The target was 50S ribosomal protein L23 from an unclassified Borrelia.

Target sequence: MKAYDIMISPVLTEKTNVQREGINVYAFRVKKQANKKDVSAAVKELFNVVPLSCNVLNVKSRNKVVVSKKGYPIGKGKTSSWKKAYIYLRKEDRIDIF

Starting binder sequence: DDDDEITAKFLIKLLVNAIRRAIDAKDEEEVREAMRAFKRLLKRYKRLAKRTKGHRSSKRRIREAIRKLKKKDRRLYRRYLRIFFQ

Computed backbone of the complex, before any changes:
């Protein structure tokens, strides 16, 4: 499984003030098929850091209203479920997202 | 959408990273893997960029990264340039 395909996007809303015991924490949306070992390897390959640990969890789909280009409703659907990964790094290690 | 803009910026980071990996590649297999990754990431970026406002500045960053290949490997530069302008 390719590292560039595993790491989909950062999730920044959960990064605020998560620094205890000298740890930097990052959250990412990752490929559904990726396990925590896949994520750890991808972080090592892409960002040249070795995570202290990685945790993965599934985020449930949510209901949404599907609209046309003209903005009127054409039906109901769900957002896709997705996998989130938390990546725990040492204080001196960083993932440069920007 | 703020999430789209964050994702677009992240994709640019990965696109530049894929170019740098091709520069640092030890063999042609690593070059091909970096190029395949660049293609897939670029497709995702182009689809997303239609919905974001930072598209123009971001394309310049990618072009600059590709231009650095010219000094290192002219054949690789041409390969990346063709992909980028498709």
């Amino acid at each position: 499984m390719k590292a560039y395909d595993i790491m989909i996007s950062p999730v920044l809303t959960e990064k605020t003030n998560v620094q205890r015991e000298g740890i930097n924490v990052y959250a990412f949306r990752v490929k559904k098929q990726a396990n925590k070992k896949d994520v750890s390897a991808a972080v090592k390959e892409l960002f040249n850091v070795v995570p202290l640990s990685c945790n993965v969890l599934n985020v449930k789909s949510r209901n949404k209203v599907v609209v046309s280009k003209k903005g009127y409703p054409i039906g109901k659907g769900k957002t896709s479920s997705w996998k989130k990964a938390y990546i725990y790094l040492r204080k001196e290690d960083r993932i440069d997202i920007f | 959408d703020d999430d789209d803009e964050i994702t677009a910026k992240f994709l640019i980071k990965l696109l530049v990273n894929a170019i740098r990996r091709a520069i640092d590649a030890k063999d042609e297999e690593e070059v091909r893997e970096a190029m395949r990754a660049f293609k897939r990431l670029l497709k995702r970026y182009k689809r997303l960029a239609k919905r974001t406002k930072g598209h123009r500045s971001s394309k310049r960053r990618i072009r600059e990264a590709i231009r650095k290949l010219k000094k290192k490997d002219r054949r690789l530069y041409r390969r990346y340039l063709r992909i980028f302008f498709q």

All structures and binding outcomes here are computed predictions, with no affinity measurements behind them.

The first candidate combined Phe10Tyr, Arg40Thr and Arg44Ile. Phe10, in the binder's first helix, lay against target Met7 through Pro10, Phe28 and Phe47. In its second helix, Arg40 formed a salt bridge with target Asp5, and Arg44 hydrogen-bonded to the backbone of target Ile8. The result was a large predicted loss, with no reliable binding pose. Burying a hydroxyl or removing either arginine could have been costly, but the effects could not be separated.

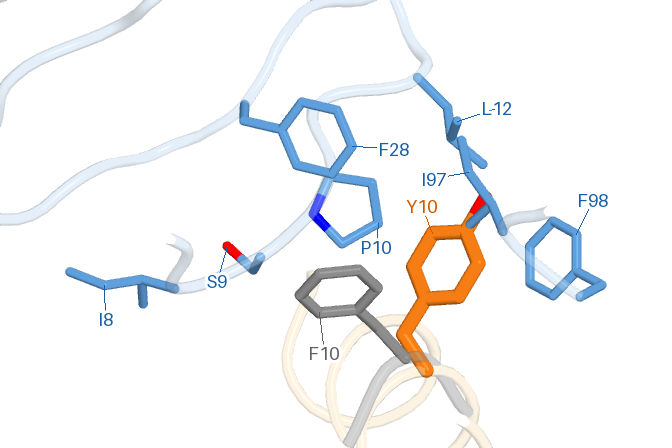
Phe10Tyr overlaid on the earlier pose near target Pro10 and Phe28, with the old side chain gray, the new one orange and target residues blue. These views use one predicted model apiece and draw its polar contacts as dashes; the text goes by what most predictions agree on, which may be fewer bonds.

Ile6Pro replaced a first-helix residue that rested on target Pro10 and Leu12. This candidate underperformed in silico, and its placement became uncertain. Proline lacks the amide hydrogen used in helical bonding, so it may have disturbed the helix as well as reducing nonpolar contact.

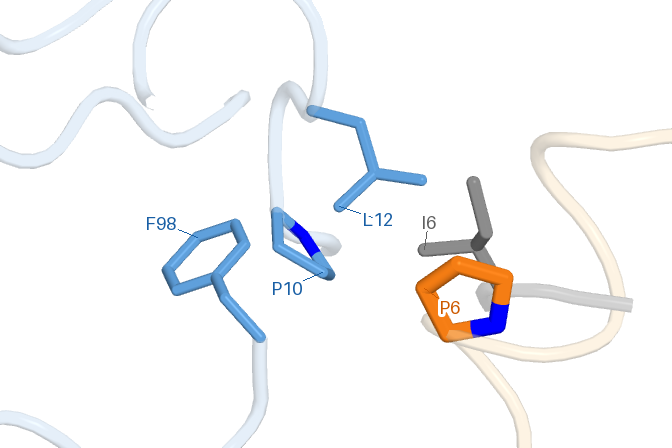
Ile6Pro beside target Pro10, Leu12 and Phe98.

Arg44Glu reversed the charge of the binder side chain that reached the backbone of target Ile8. The modelled interface deteriorated sharply, leaving no dependable pose. Glutamate cannot donate a hydrogen bond to a backbone carbonyl, a likely reason for the loss.

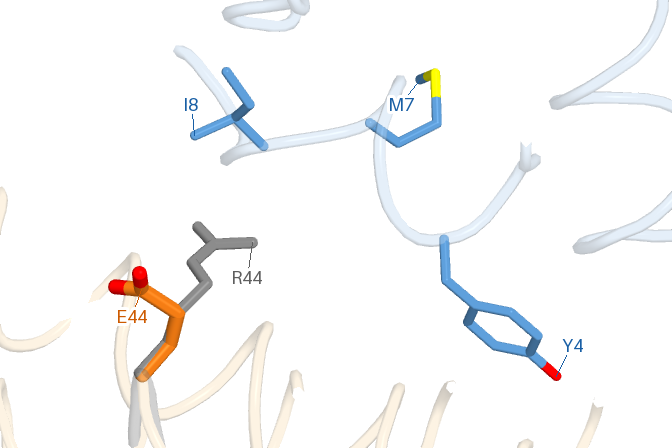
Arg44Glu overlaid on the earlier pose near target Met7 and Ile8.

Lys13Arg, Leu14Asn and Asn17Arg came together in the first helix. Lys13 had paired with target Asp96, touched Ile97 and Phe98, and bonded to the latter's backbone. Leu14 touched target Tyr4, while Asn17 hydrogen-bonded to Tyr4 and the Leu46 backbone. The combination was expected to reduce affinity greatly. No convincing complex emerged; crowding by the arginines and loss of a nonpolar side chain were both possible causes.

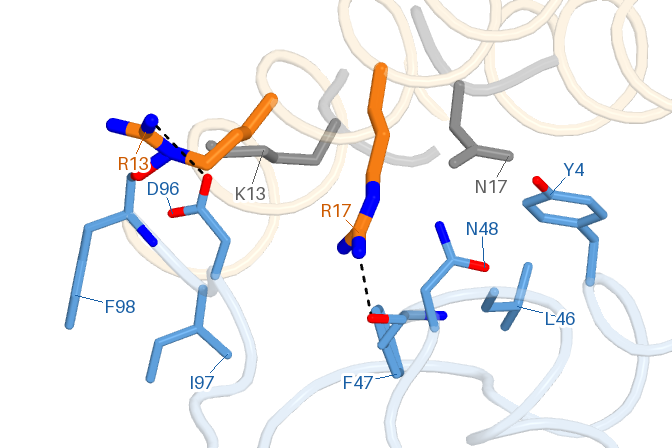
Lys13Arg and Asn17Arg near target Tyr4, Leu46 and Asp96.

Arg44Val put a short, branched side chain in place of the binder's link to target Ile8. A large predicted loss followed, again without a settled pose. Valine avoided glutamate's negative charge, suggesting that the problem was the absence of something arginine supplied.

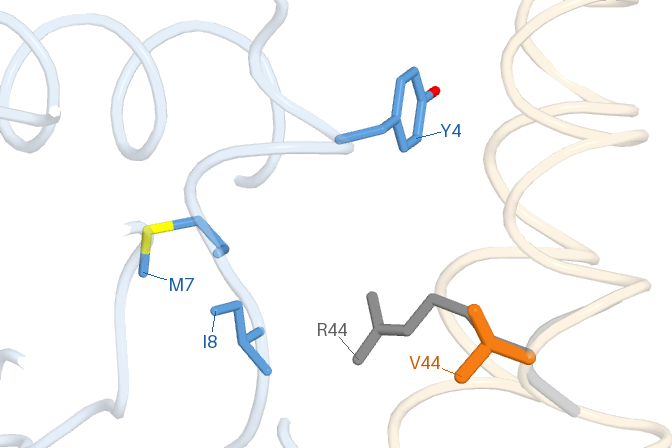
Arg44Val overlaid on the earlier pose near target Met7 and Ile8.

Leu41Trp enlarged a second-helix residue that leaned on target Tyr4. The modelled interface deteriorated. Tryptophan touched Tyr4 and Leu46 and hydrogen-bonded to the Tyr4 backbone, but binder Leu14 exchanged Tyr4 for Phe47, Lys9 lost target Phe98, and Phe10 traded target Met7 for Ile97. The bulky ring may have won its contacts by unsettling the surrounding fit.

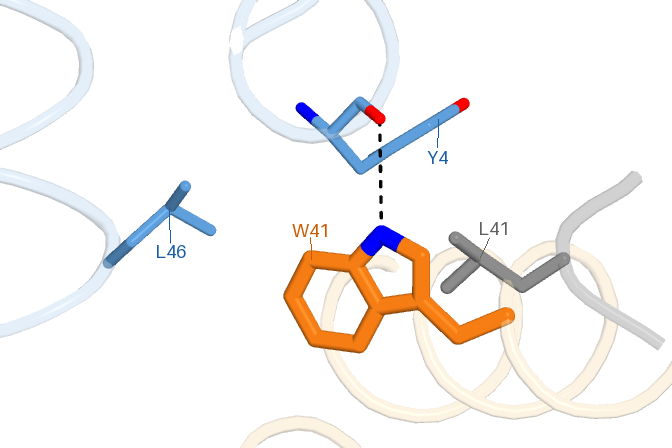
Leu41Trp beside target Tyr4 and Leu46.

Lys9Asp, Leu41Lys and Arg44Ala altered the binder residues that met target Phe98, Tyr4 and Ile8, respectively. This candidate underperformed badly in silico and could not be placed reliably. Losing Arg44 might have been enough, so little could be learned about the other substitutions.

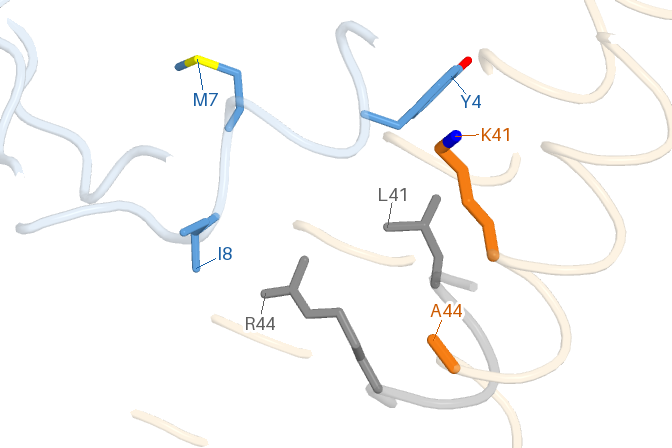
Arg44Ala and Leu41Lys overlaid on the earlier pose near target Tyr4 and Ile8.

Arg44Met offered a long, flexible, uncharged side chain where the binder had bonded to target Ile8. It too brought a large predicted loss and no credible pose. Since length did not compensate, the common defect at position 44 was probably the missing guanidinium group, with its positive charge and hydrogen-bond donors.

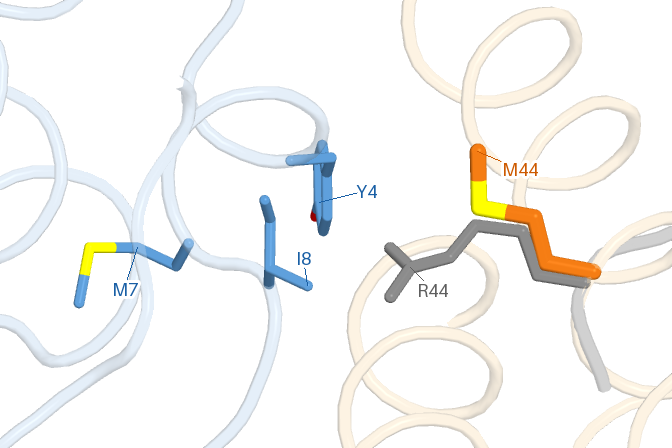
Arg44Met overlaid on the earlier pose near target Met7 and Ile8.

The next candidate carried Lys9His, Glu33Tyr and Leu41Tyr. Lys9 had touched target Phe98 and Leu41 target Tyr4, whereas Glu33, in the second helix, had no persistent partner. Predicted affinity was essentially unchanged, and the starting design remained the running best. Tyr33 met target Tyr4 and hydrogen-bonded to Glu45, Tyr41 kept contact with Tyr4, and His9 only grazed Ile97. Binder Leu14 lost its contact with Tyr4 and Asn17 its hydrogen bond to that residue, so gains and losses may have cancelled.

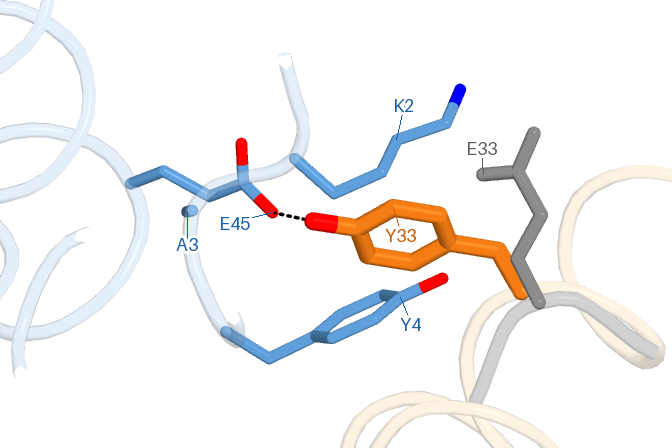
Glu33Tyr near target Tyr4 and Glu45.

Thr7Glu, Tyr45Trp and His55Gly changed one position in each of the binder's first three helices. Only Thr7 had a steady contact, with target Ser9. The candidate outperformed the starting design in silico and became the running best, carrying all three substitutions forward. Glu7 still touched Ser9, and neither Trp45 nor Gly55 engaged the target consistently. The contacts did not explain the gain, and no single substitution could be credited.

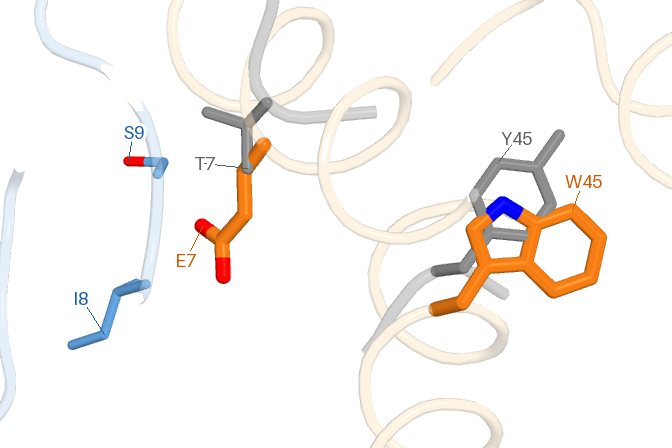
Thr7Glu and Tyr45Trp, shown with target Ile8 and Ser9.

Leu11Lys, Leu14Asn and Asn17Arg were then made on that design. Leu11 had no regular target partner, Leu14 touched target Tyr4 and Leu46, and Asn17 hydrogen-bonded to Tyr4 and the Leu46 backbone. The set was expected to reduce affinity. Lys11 reached target Ile8, Asn14 met Leu46 and Phe47, and Arg17 touched Phe47 and bonded to the Asp96 backbone. Positions 14 and 17 had both left target Tyr4, as had binder Arg21, and the new contacts apparently did not make up for this.

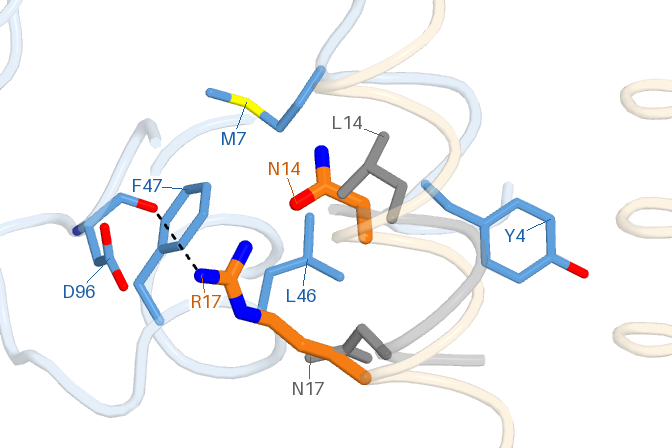
Leu14Asn and Asn17Arg among target Tyr4, Leu46, Phe47 and Asp96.

Phe10Leu removed the binder ring that contacted target Met7 through Pro10, Phe28, Phe47 and Ile97. The modelled interface improved markedly, and this became the running best. Leu10 retained only Ser9, Phe28 and Ile97, but the pose shifted: binder Asp3 reached target Leu12, Ile6 gained Ile97, and Glu7 moved from Ser9 to Pro10. The smaller side chain probably let the helix seat better, showing that a residue with many neighbours need not be the best fit.

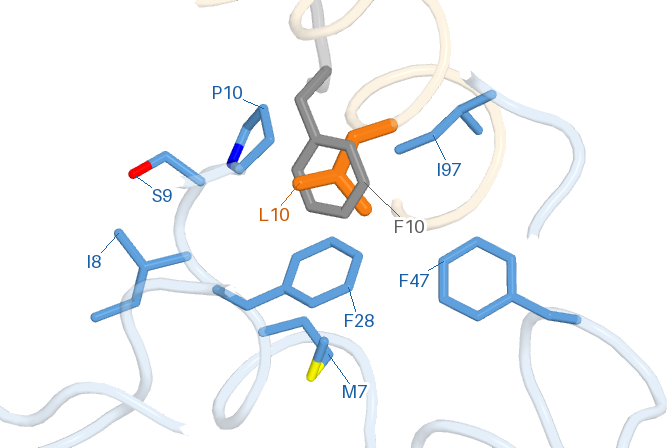
Phe10Leu among target Ser9, Phe28, Phe47 and Ile97.

Leu14Asn was next tested alone, at a binder position now nestled against target Tyr4, Met7 and Leu46. It produced a large predicted loss, and no trustworthy pose remained. A small polar amide probably suited this hydrophobic patch poorly, consistent with both earlier candidates that contained it.

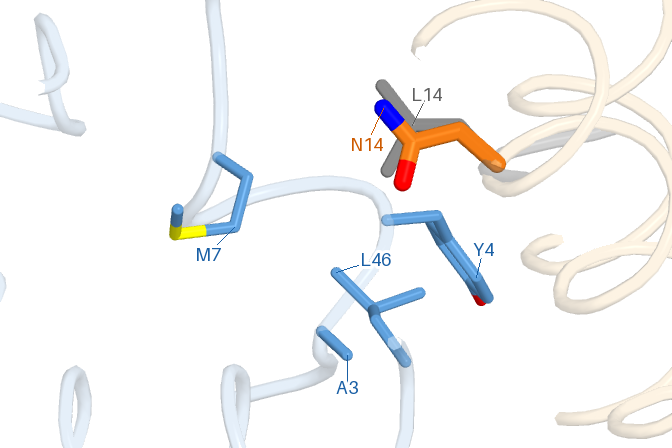
Leu14Asn overlaid on the earlier pose near target Tyr4, Met7 and Leu46.

Glu7Arg, Arg40Ile and Leu41Phe changed binder residues that, respectively, touched target Pro10, paired with Asp5 and brushed Tyr4. The modelled interface deteriorated severely. In a shifted pose, Arg7 formed a salt bridge with target Asp96, Ile40 met Pro10 and Leu12, and Phe41 also lay on Pro10, which binder Ile6 no longer touched. Reversing one charge and removing another may have encouraged this poorer arrangement.

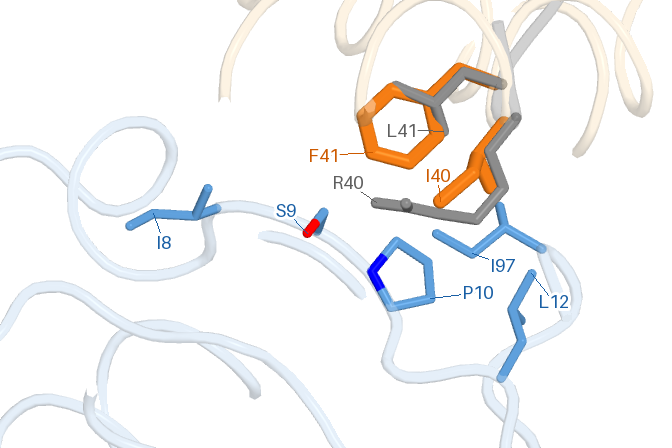
Arg40Ile and Leu41Phe near target Pro10 and Leu12, with the old binder overlaid on the new pose.

Lys9Met, Ala18Ile and Arg40His replaced the binder's contacts with target Ile97, Tyr4 and Asp5, in that order. Together they were expected to reduce affinity substantially, and the model found no secure placement. Isoleucine may have crowded Tyr4, while histidine, shorter and mostly neutral, probably could not sustain the salt bridge. Neither explanation was tested separately.

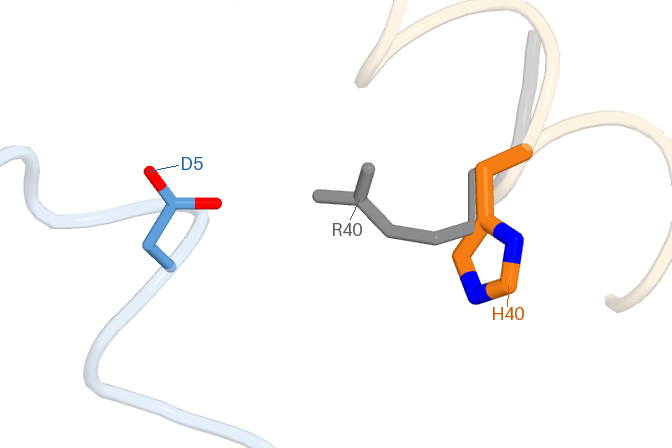
Arg40His overlaid on the earlier pose beside target Asp5.

Lys13Asp reversed the charge of a binder residue that paired with target Asp96 and lay along Phe47 and Ile97. The predicted loss was large, with no well-defined complex. Aspartate would have faced a like charge while lacking lysine's long aliphatic stem for packing.

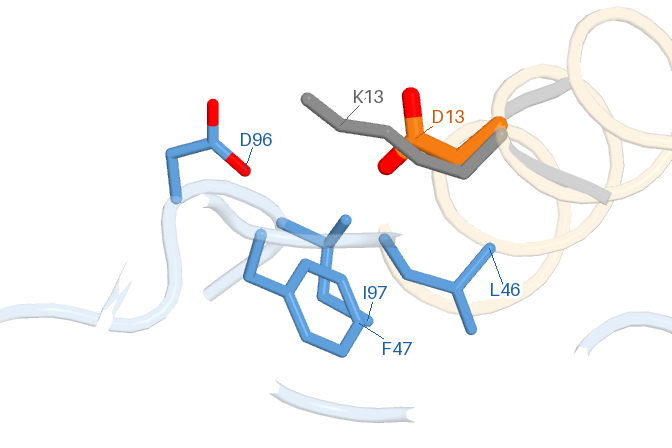
Lys13Asp overlaid on the earlier pose near target Phe47, Asp96 and Ile97.

The best design overall carried Thr7Glu, Phe10Leu, Tyr45Trp and His55Gly. It far outperformed the start in silico, and its interface was predicted with confidence.

Final binder sequence: DDDDEIEAKLLIKLLVNAIRRAIDAKDEEEVREAMRAFKRLLKRWKRLAKRTKGGRSSKRRIREAIRKLKKKDRRLYRRYLRIFFQ

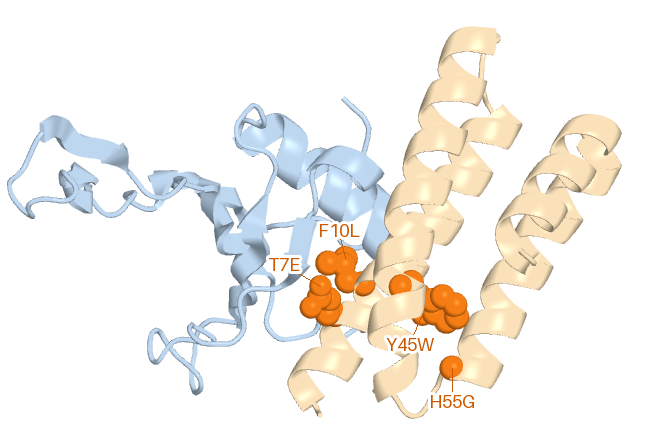
The whole final complex, with the target pale blue, the binder pale orange and side chains that differ from the start as orange spheres.

For this target, the predictions favored aliphatic side chains along the binder's first helix: Ile6 against target Pro10 and Leu12, leucine rather than phenylalanine at position 10 against Phe28 and Ile97, and Leu14 against Tyr4, Met7 and Leu46. Around these, they favored binder Lys13 opposite target Asp96, and Arg44 as a hydrogen-bond donor to the Ile8 backbone. Binder Arg40 opposite target Asp5, and Asn17 and Ala18 beside target Tyr4, also appeared worth keeping, although they were changed only in combinations. The substitutions to avoid, by these predictions, were proline at binder position 6, aspartate at 13, asparagine at 14, tryptophan at 41, and acidic or nonpolar replacements for Arg44.